# Replacements in a nanobody against a MaoC family dehydratase

The target was a MaoC family dehydratase from a Chloroflexota bacterium.

Target sequence: MTDARWVGRSYETAPYQVTEKSIRDYMAAVGDERDGGDLMAPPTYAMVYGFDAFWQLWTDQEVALDVAHLVHGEQRFSFHRPVRPGDRIRTTGRLTAINTRGDMELVTFELRAVDDQDQPVSDGTALFIIRKP

Starting nanobody: QVQLVESGGGLVQPGGSLRLSCAASGITNERNIMGWYRQAPGKQRELVARSSGNLLTGYADSVKGRFTISRDNDKSTVYLQMNSLKPEDTAVYYCNIIEIFPHSFLIINSWGQGTQVTVSS

The two are predicted to dock like this:
């Protein structure tokens, strides 16, 4: 059972340098093969540049989330501007809720991404579900 | 697929030591968490110790100061050194690896078959 005292803890990624290659690799991985025009990342690219916030949460030994029994329940995004090669993005994730429902823990992780001018890029919410064996 | 083979379990007197080993094969992602869990008869499986790819380690309170987890990434092996063993450490010990794939957030969770540790009075 994850201790609710850790609600409010936050994690910040190092600046993520967006490159044309990274965007194209992501597009290929999700089956988006658009050609031509100015290259922009699909909105779900937030899962790429924000990943290290999740990694820090999942490996935080004080919080000690039971990742071995964790599934990703929901992911929601609000997108404020397109992401292009050359952008530098920092993402902050914050653990905002831990709720128990029967044999499940419901863990909410909220994300906010900004560029290197501190202008909003995206917001997100992830719901993790942890079942006891 | 990742395959995990535990070894090193056995019968030991209270106060004794054992070293568990878990050899992993088929790991494809360096973003992984390796660890040890245990399950005593009639109990839920509980975390004992874990280590992530960024070298952070964590321990259950009941084993802190007595157990040490370590990783040899070159051999894809994780170890659990168990010292000052007590009868309440008696359990089946399972090796676990969690692989996390970026962008898809796919989490692949693999378990070994377990190795019995018995601390007998």
């Amino acid at each position: 059972m994850t201790d609710a005292r850790w609600v409010g803890r936050s994690y910040e990624t190092a600046p993520y340098q967006v490159t044309e290659k990274s965007i194209r690799d992501y597009m290929a991985a999700v089956g988006d093969e658009r050609d031509g025009g100015d290259l922009m990342a699909p909105p779900t690219y937030a899962m790429v540049y924000g990943f290290d916030a999740f990694w820090q949460l999942w490996t935080d030994q004080e919080v000690a989330l039971d990742v071995a029994h964790l599934v990703h329940g929901e992911q929601r995004f609000s997108f404020h501007r397109p992401v292009r090669p050359g952008d530098r993005i920092r993402t902050t994730g914050r653990l905002t809720a831990i709720n128990t429902r029967g044999d499940m823990e419901l863990v909410t992780f909220e994300l906010r991404a900004v560029d290197d001018q501190d202008q909003p890029v995206s917001d997100g919410t992830a719901l993790f579900i942890i079942r006891k064996p | 697929q990742v395959q995990l083979v535990e070894s090193g379990g056995g019968l030991v007197q209270p106060g004794g030591s054992l070293r568990l080993s878990c050899a992993a094969s088929g790991i494809t992602n360096e973003r992984n968490i390796m660890g040890w869990y245990r399950q005593a008869p009639g109990k839920q499986r509980e975390l004992v110790a874990r280590s992530s790819g960024n070298l952070l380690t964590g321990y259950a309170d009941s084993v802190k100061g007595r157990f040490t987890i370590s990783r040899d990434n070159d051999k894809s092996t994780v170890y659990l050194q168990m010292n000052s063993l007590k009868p309440e450490d008696t359990a089946v010990y399972y090796c676990n690896i969690i692989e996390i794939f970026p962008h898809s957030f796919l989490i692949i969770n693999s378990w070994g078959q377990g190795t019995q540790v018995t601390v007998s009075s």

Nothing was measured at the bench: the structures and the effects on binding were all computed predictions.

## 1. R31Y/L56I

R31Y in CDR1 with L56I in CDR2 was predicted to improve binding, and this mutant became the current lead. Tyrosine gave up arginine's salt bridge to target D52 but stayed against F51 and W55, aromatic neighbours that plausibly suited a ring. Isoleucine settled onto target T59 and Q61, which leucine had only grazed. Either replacement could have supplied the gain.

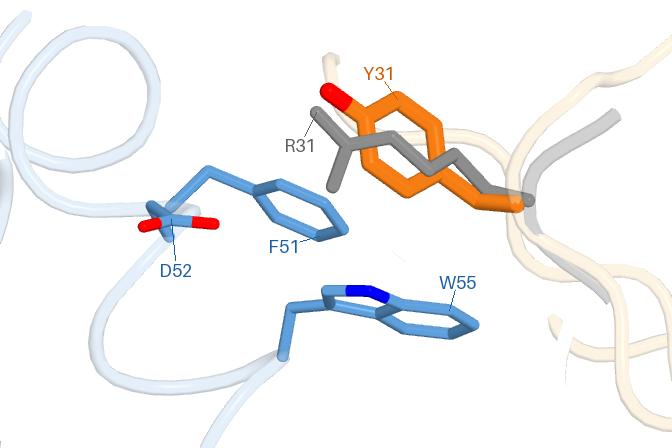
R31Y beside target F51, D52 and W55, with the old side chain gray, the new one orange and target residues blue. Each close-up shows one of several predicted models, with close polar atoms joined by dashes; the text counts only contacts that most of the models share.

## 2. I33V/I56F

Combining I33V in CDR1 with I56F in CDR2 scored far below the current lead. The isoleucines had rested on target W55 and on T59 and Q61, respectively, whereas the mutant could not be placed reliably. Valine may have been too short or phenylalanine too bulky, and neither was kept.

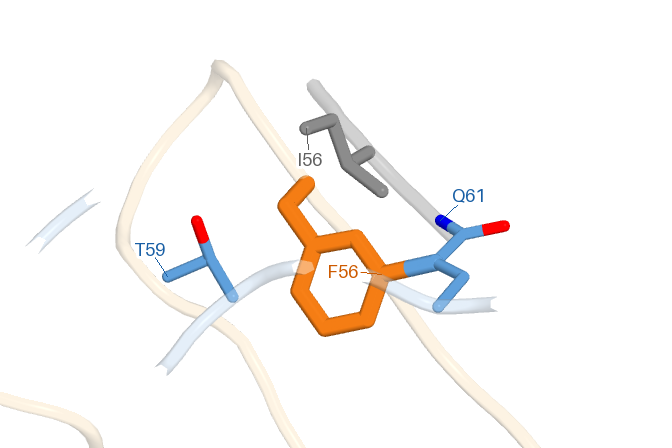
I56F near target T59 and Q61.

## 3. H103L/S104T

Predicted binding was stronger with the CDR3 replacements H103L/S104T, and both were carried forward. Histidine had lain against target Y26 and A29; leucine met A29 and V48, while threonine reached A29 where serine had lacked a steady partner. The extra nonpolar surface probably suited this patch. Elsewhere, binder Y37 engaged target D66 and A68, and binder I107 met W58, although binder I56 left T59.

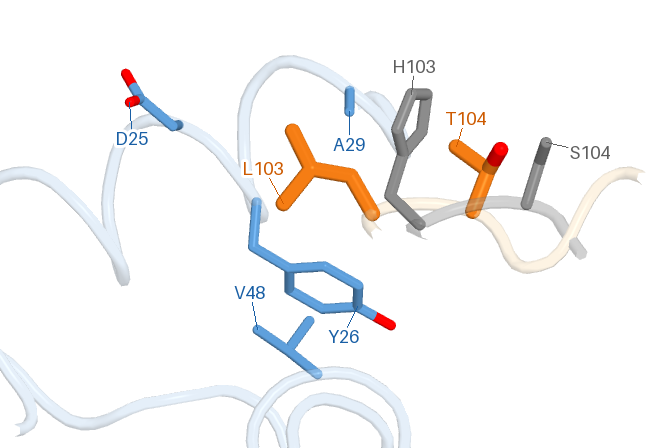
H103L/S104T with target D25, Y26, A29 and V48.

## 4. Y31V/L103Y

With Y31V in CDR1 and L103Y in CDR3, the nanobody was expected to be a much weaker binder, so the current lead stood. Local contacts explained little: valine still touched target F51 and W55, and tyrosine added target Y26 to A29 and V48. Farther away, hydrogen bonds from binder Y37 to target D66 and binder R50 to target Q61 disappeared, perhaps reflecting a poorer overall fit.

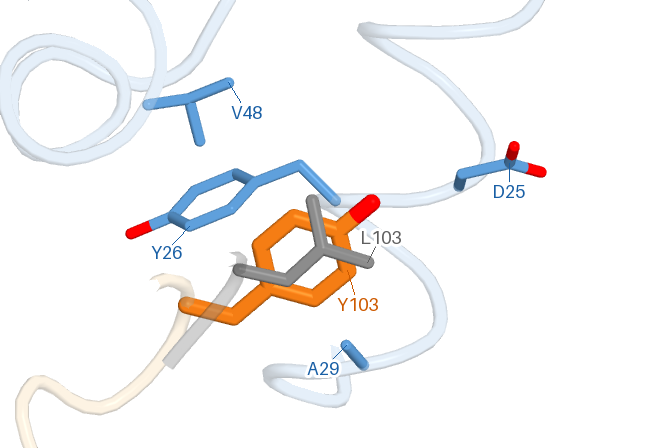
L103Y with target D25, Y26, A29 and V48.

## 5. I33S/T104I

The mutant carrying I33S in CDR1 and T104I in CDR3 ranked far lower and was dropped. Binder I33 had covered target W55 and T59, and binder T104 had touched A29, but no trustworthy complex emerged after the change. Both mutants that shortened I33 fared badly, suggesting that its hydrophobic bulk mattered, though each carried another replacement.

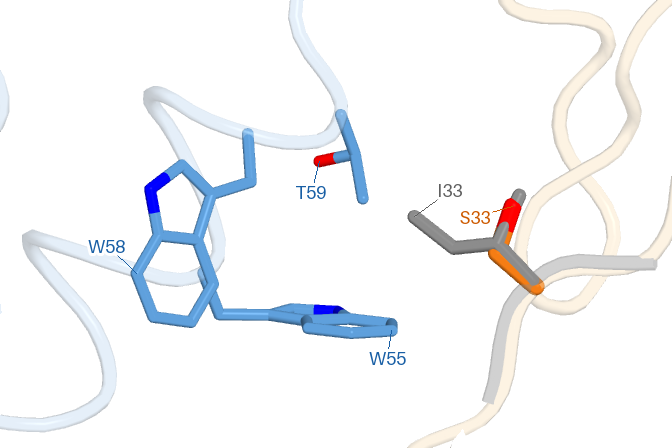
I33S beside target W55, W58 and T59.

## 6. I98R/I107V

I98R/I107V, both in CDR3, was predicted to impair binding severely and was discarded. In the current lead, I98 sat on target V67 and A68, and I107 on target W58. The mutant's binding arrangement was uncertain. A long, charged arginine on that nonpolar surface seemed the likelier problem, but the smaller valine could have contributed.

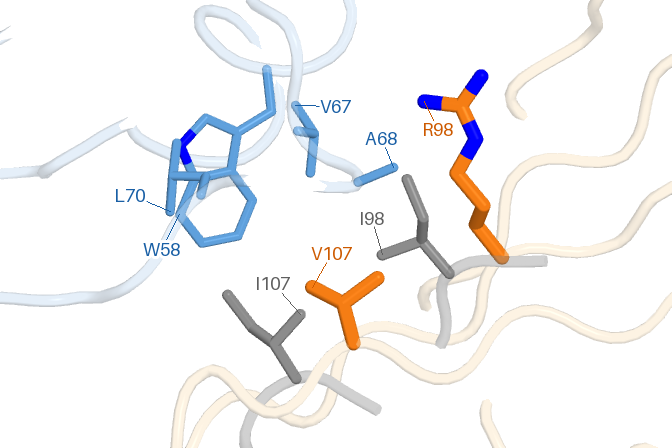
I98R/I107V with target W58, V67, A68 and L70.

## 7. G58V/I98V

G58V in CDR2 together with I98V in CDR3 scored above the current lead and took its place. Binder V58 leaned on target Q61, which glycine had scarcely reached, and binder V98 preserved the contacts with target V67 and A68.

Target Q61 also traded its hydrogen bond with binder R50 for one with the backbone of binder T57, while binder I33 and I56 picked up target V67 and T59, respectively. A snugger fit around CDR2 was a plausible explanation, although the replacements were not tested separately.

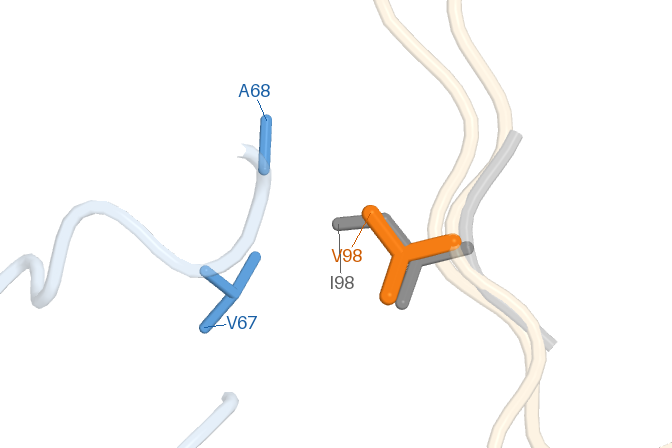
I98V next to target V67 and A68.

## 8. N54D/I100V

Predicted binding was essentially unchanged by N54D in CDR2 plus I100V in CDR3, and the pair was not adopted. Asparagine had hydrogen-bonded to target W55 and lain against it; aspartate only brushed it, and binder S52 lost its contact with that ring too. Valine retained isoleucine's target partners, F51, W55 and W58, so this aromatic cluster apparently tolerated a slightly smaller hydrophobic residue.

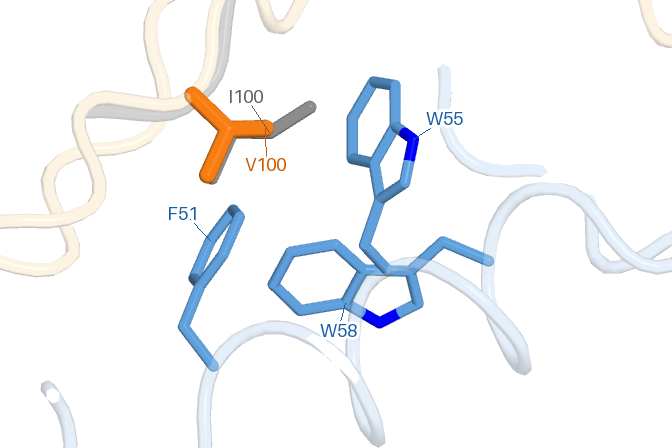
I100V with target F51, W55 and W58.

## 9. N32M/I107V

Pairing N32M in CDR1 with I107V in CDR3 ranked lower, leaving the current lead in place. Binder position 32 only skimmed target W55 with either side chain. Binder I107 had made glancing contact with target L70 and H72, whereas valine found no lasting partner, and binder N109 stopped resting on target A68. As in mutant 6, shortening I107 may have loosened CDR3.

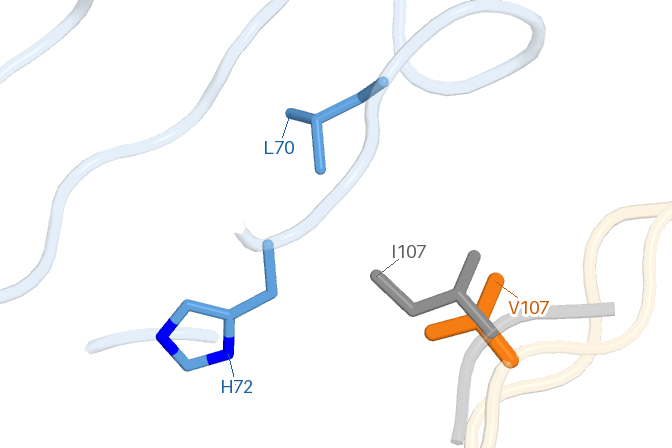
I107V near target L70 and H72.

## 10. N54D/N109S

N54D in CDR2, this time with N109S in CDR3, was expected to give a stronger binder, and both were kept. Aspartate maintained the hydrogen bond to target W55, and serine the one to the backbone of target A68, while each shed the packing asparagine had provided. These contacts did not explain the gain. The unchanged result for mutant 8 hinted at a role for serine, but I100V there clouded the comparison.

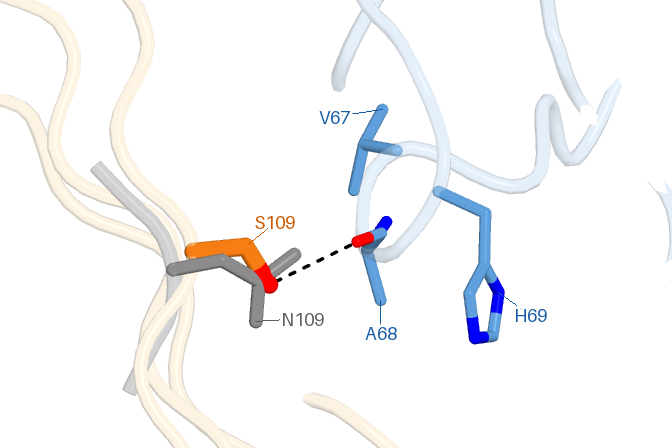
N109S beside target V67, A68 and H69.

## 11. L103S/S109F

The CDR3 mutant L103S/S109F scored far below the current lead and was set aside. Serine lost leucine's contacts with target D25, A29 and V48. Phenylalanine, whose side chain cannot hydrogen-bond to the backbone of target A68, lay against W58 and L70 instead, and the nanobody docked differently. Losing nonpolar contact and a polar anchor together may have unseated the loop.

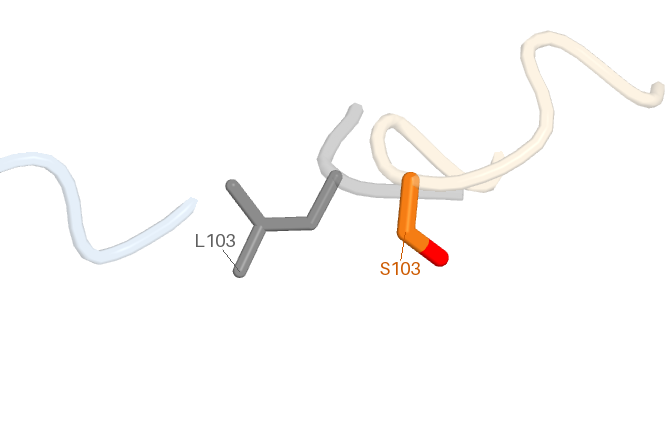
L103S, with the old binder overlaid on the new pose and no target residue near enough to draw.

## 12. S52V/D54E

Predicted binding was weaker after S52V/D54E in CDR2, so neither was retained. Valine added target T59 to serine's contact with W55, but glutamate lost aspartate's hydrogen bond to W55, possibly because it was too long for that geometry. Binder R50 also lost its bond to the backbone of target W58, and binder I56 slipped off target T59.

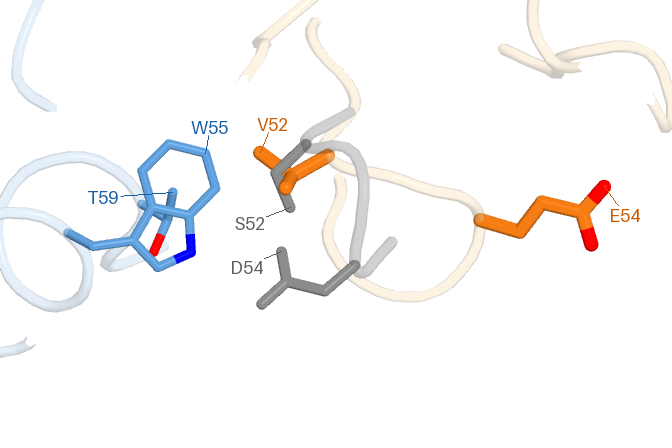
S52V/D54E with target W55 and T59.

## 13. R50I/S52L

R50I/S52L in CDR2 was predicted to impair binding greatly and went no further. Arginine had donated hydrogen bonds to the backbone of target W58 and L65; isoleucine could not, and made no consistent contact. Leucine met target T59 and Q61 in place of serine's partner W55. Binder I33 and I56 both left T59, and binder D54 lost its bond to W55, suggesting that added hydrophobicity could not substitute for the polar network.

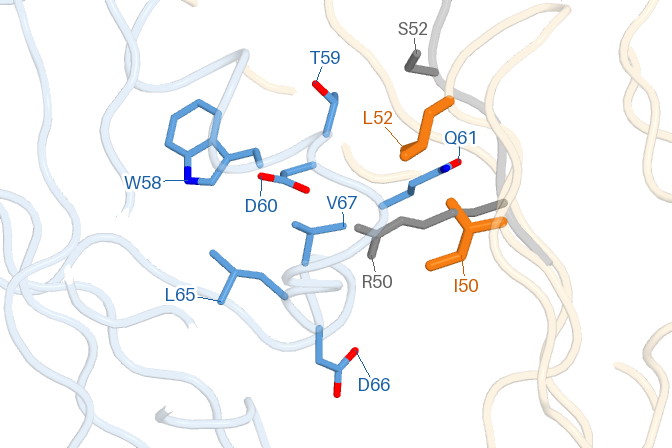
R50I/S52L with target residues including W58, T59, Q61 and L65.

## 14. R50K/S52G

At the same CDR2 positions, R50K/S52G ranked far lower than the current lead, which was retained. Lysine bonded to the backbone of target L65 but not W58. Glycine lost serine's contact with target W55, and binder D54 lost its hydrogen bond there; a new backbone bond from binder L55 to target Q61 evidently did not compensate. Arginine's forked end may have bridged what lysine could not, though S52 changed in both R50 mutants.

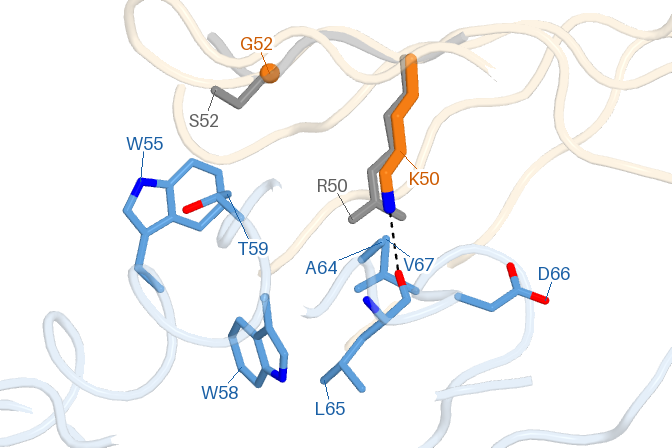
R50K/S52G with target residues including W55, W58 and L65.

## 15. I56K/L103I

I56K in CDR2 with L103I in CDR3 scored about level with the current lead and was not taken up. Lysine stayed against target T59 and Q61 and added a hydrogen bond to T59, while binder V58 reached target A64. Binder I103 touched target Y26 instead of D25, A29 and V48. Either both sites were tolerant, or a gain offset a loss.

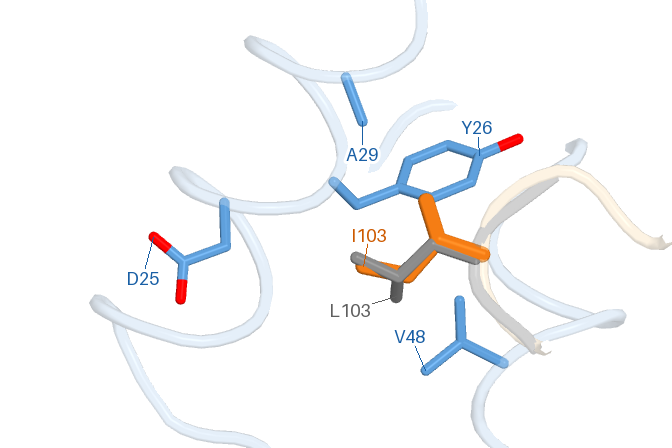
L103I with target D25, Y26, A29 and V48.

## The best design and what the target favored

Mutant 10 was the best overall and ranked far higher than the start, with a confidently predicted interface. It carried R31Y/N54D/L56I/G58V/I98V/H103L/S104T/N109S.

Final nanobody: QVQLVESGGGLVQPGGSLRLSCAASGITNEYNIMGWYRQAPGKQRELVARSSGDLITVYADSVKGRFTISRDNDKSTVYLQMNSLKPEDTAVYYCNIVEIFPLTFLIISSWGQGTQVTVSS

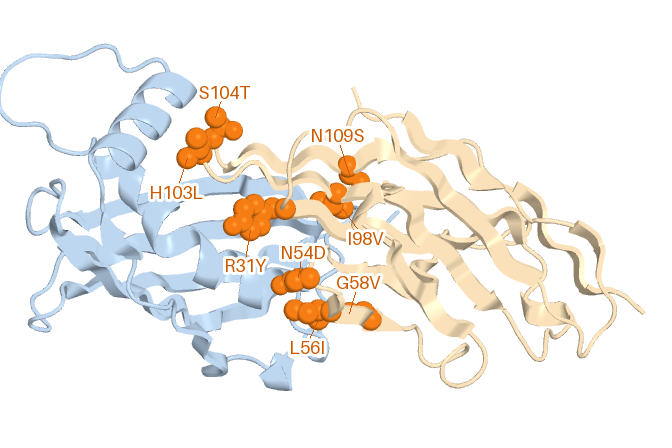
The final complex, with the target pale blue, the binder pale orange and side chains that differ from the start as orange spheres.

The predictions favored hydrophobic cover for the target's aromatic F51, W55 and W58, supplied by binder Y31, I33, I100, P102, F105 and I107. F105, never replaced, also reached target M47, F54, H72 and F128. Aliphatic side chains suited binder position 98, against target V67 and A68, and position 103, which shared target A29 with binder T104. Binder I56 and V58 covered target Q61, with lysine apparently acceptable at 56.

The favored polar anchors were binder R50, bonded to the backbone of target W58 and L65, and the short side chains of binder D54 and S109, bonded to target W55 and the A68 backbone. In the nanobody's framework, Y37 and R45 bonded to target D66 and H69, respectively, and W111 lay on target A68 and H69.

Since replacements came in pairs, the warnings for single positions remained inferences. The predictions favored avoiding a shorter side chain at binder 31, 33 or 107, arginine at 98, serine or tyrosine at 103, phenylalanine at 56 or 109, and changes to the R50 and S52 pair.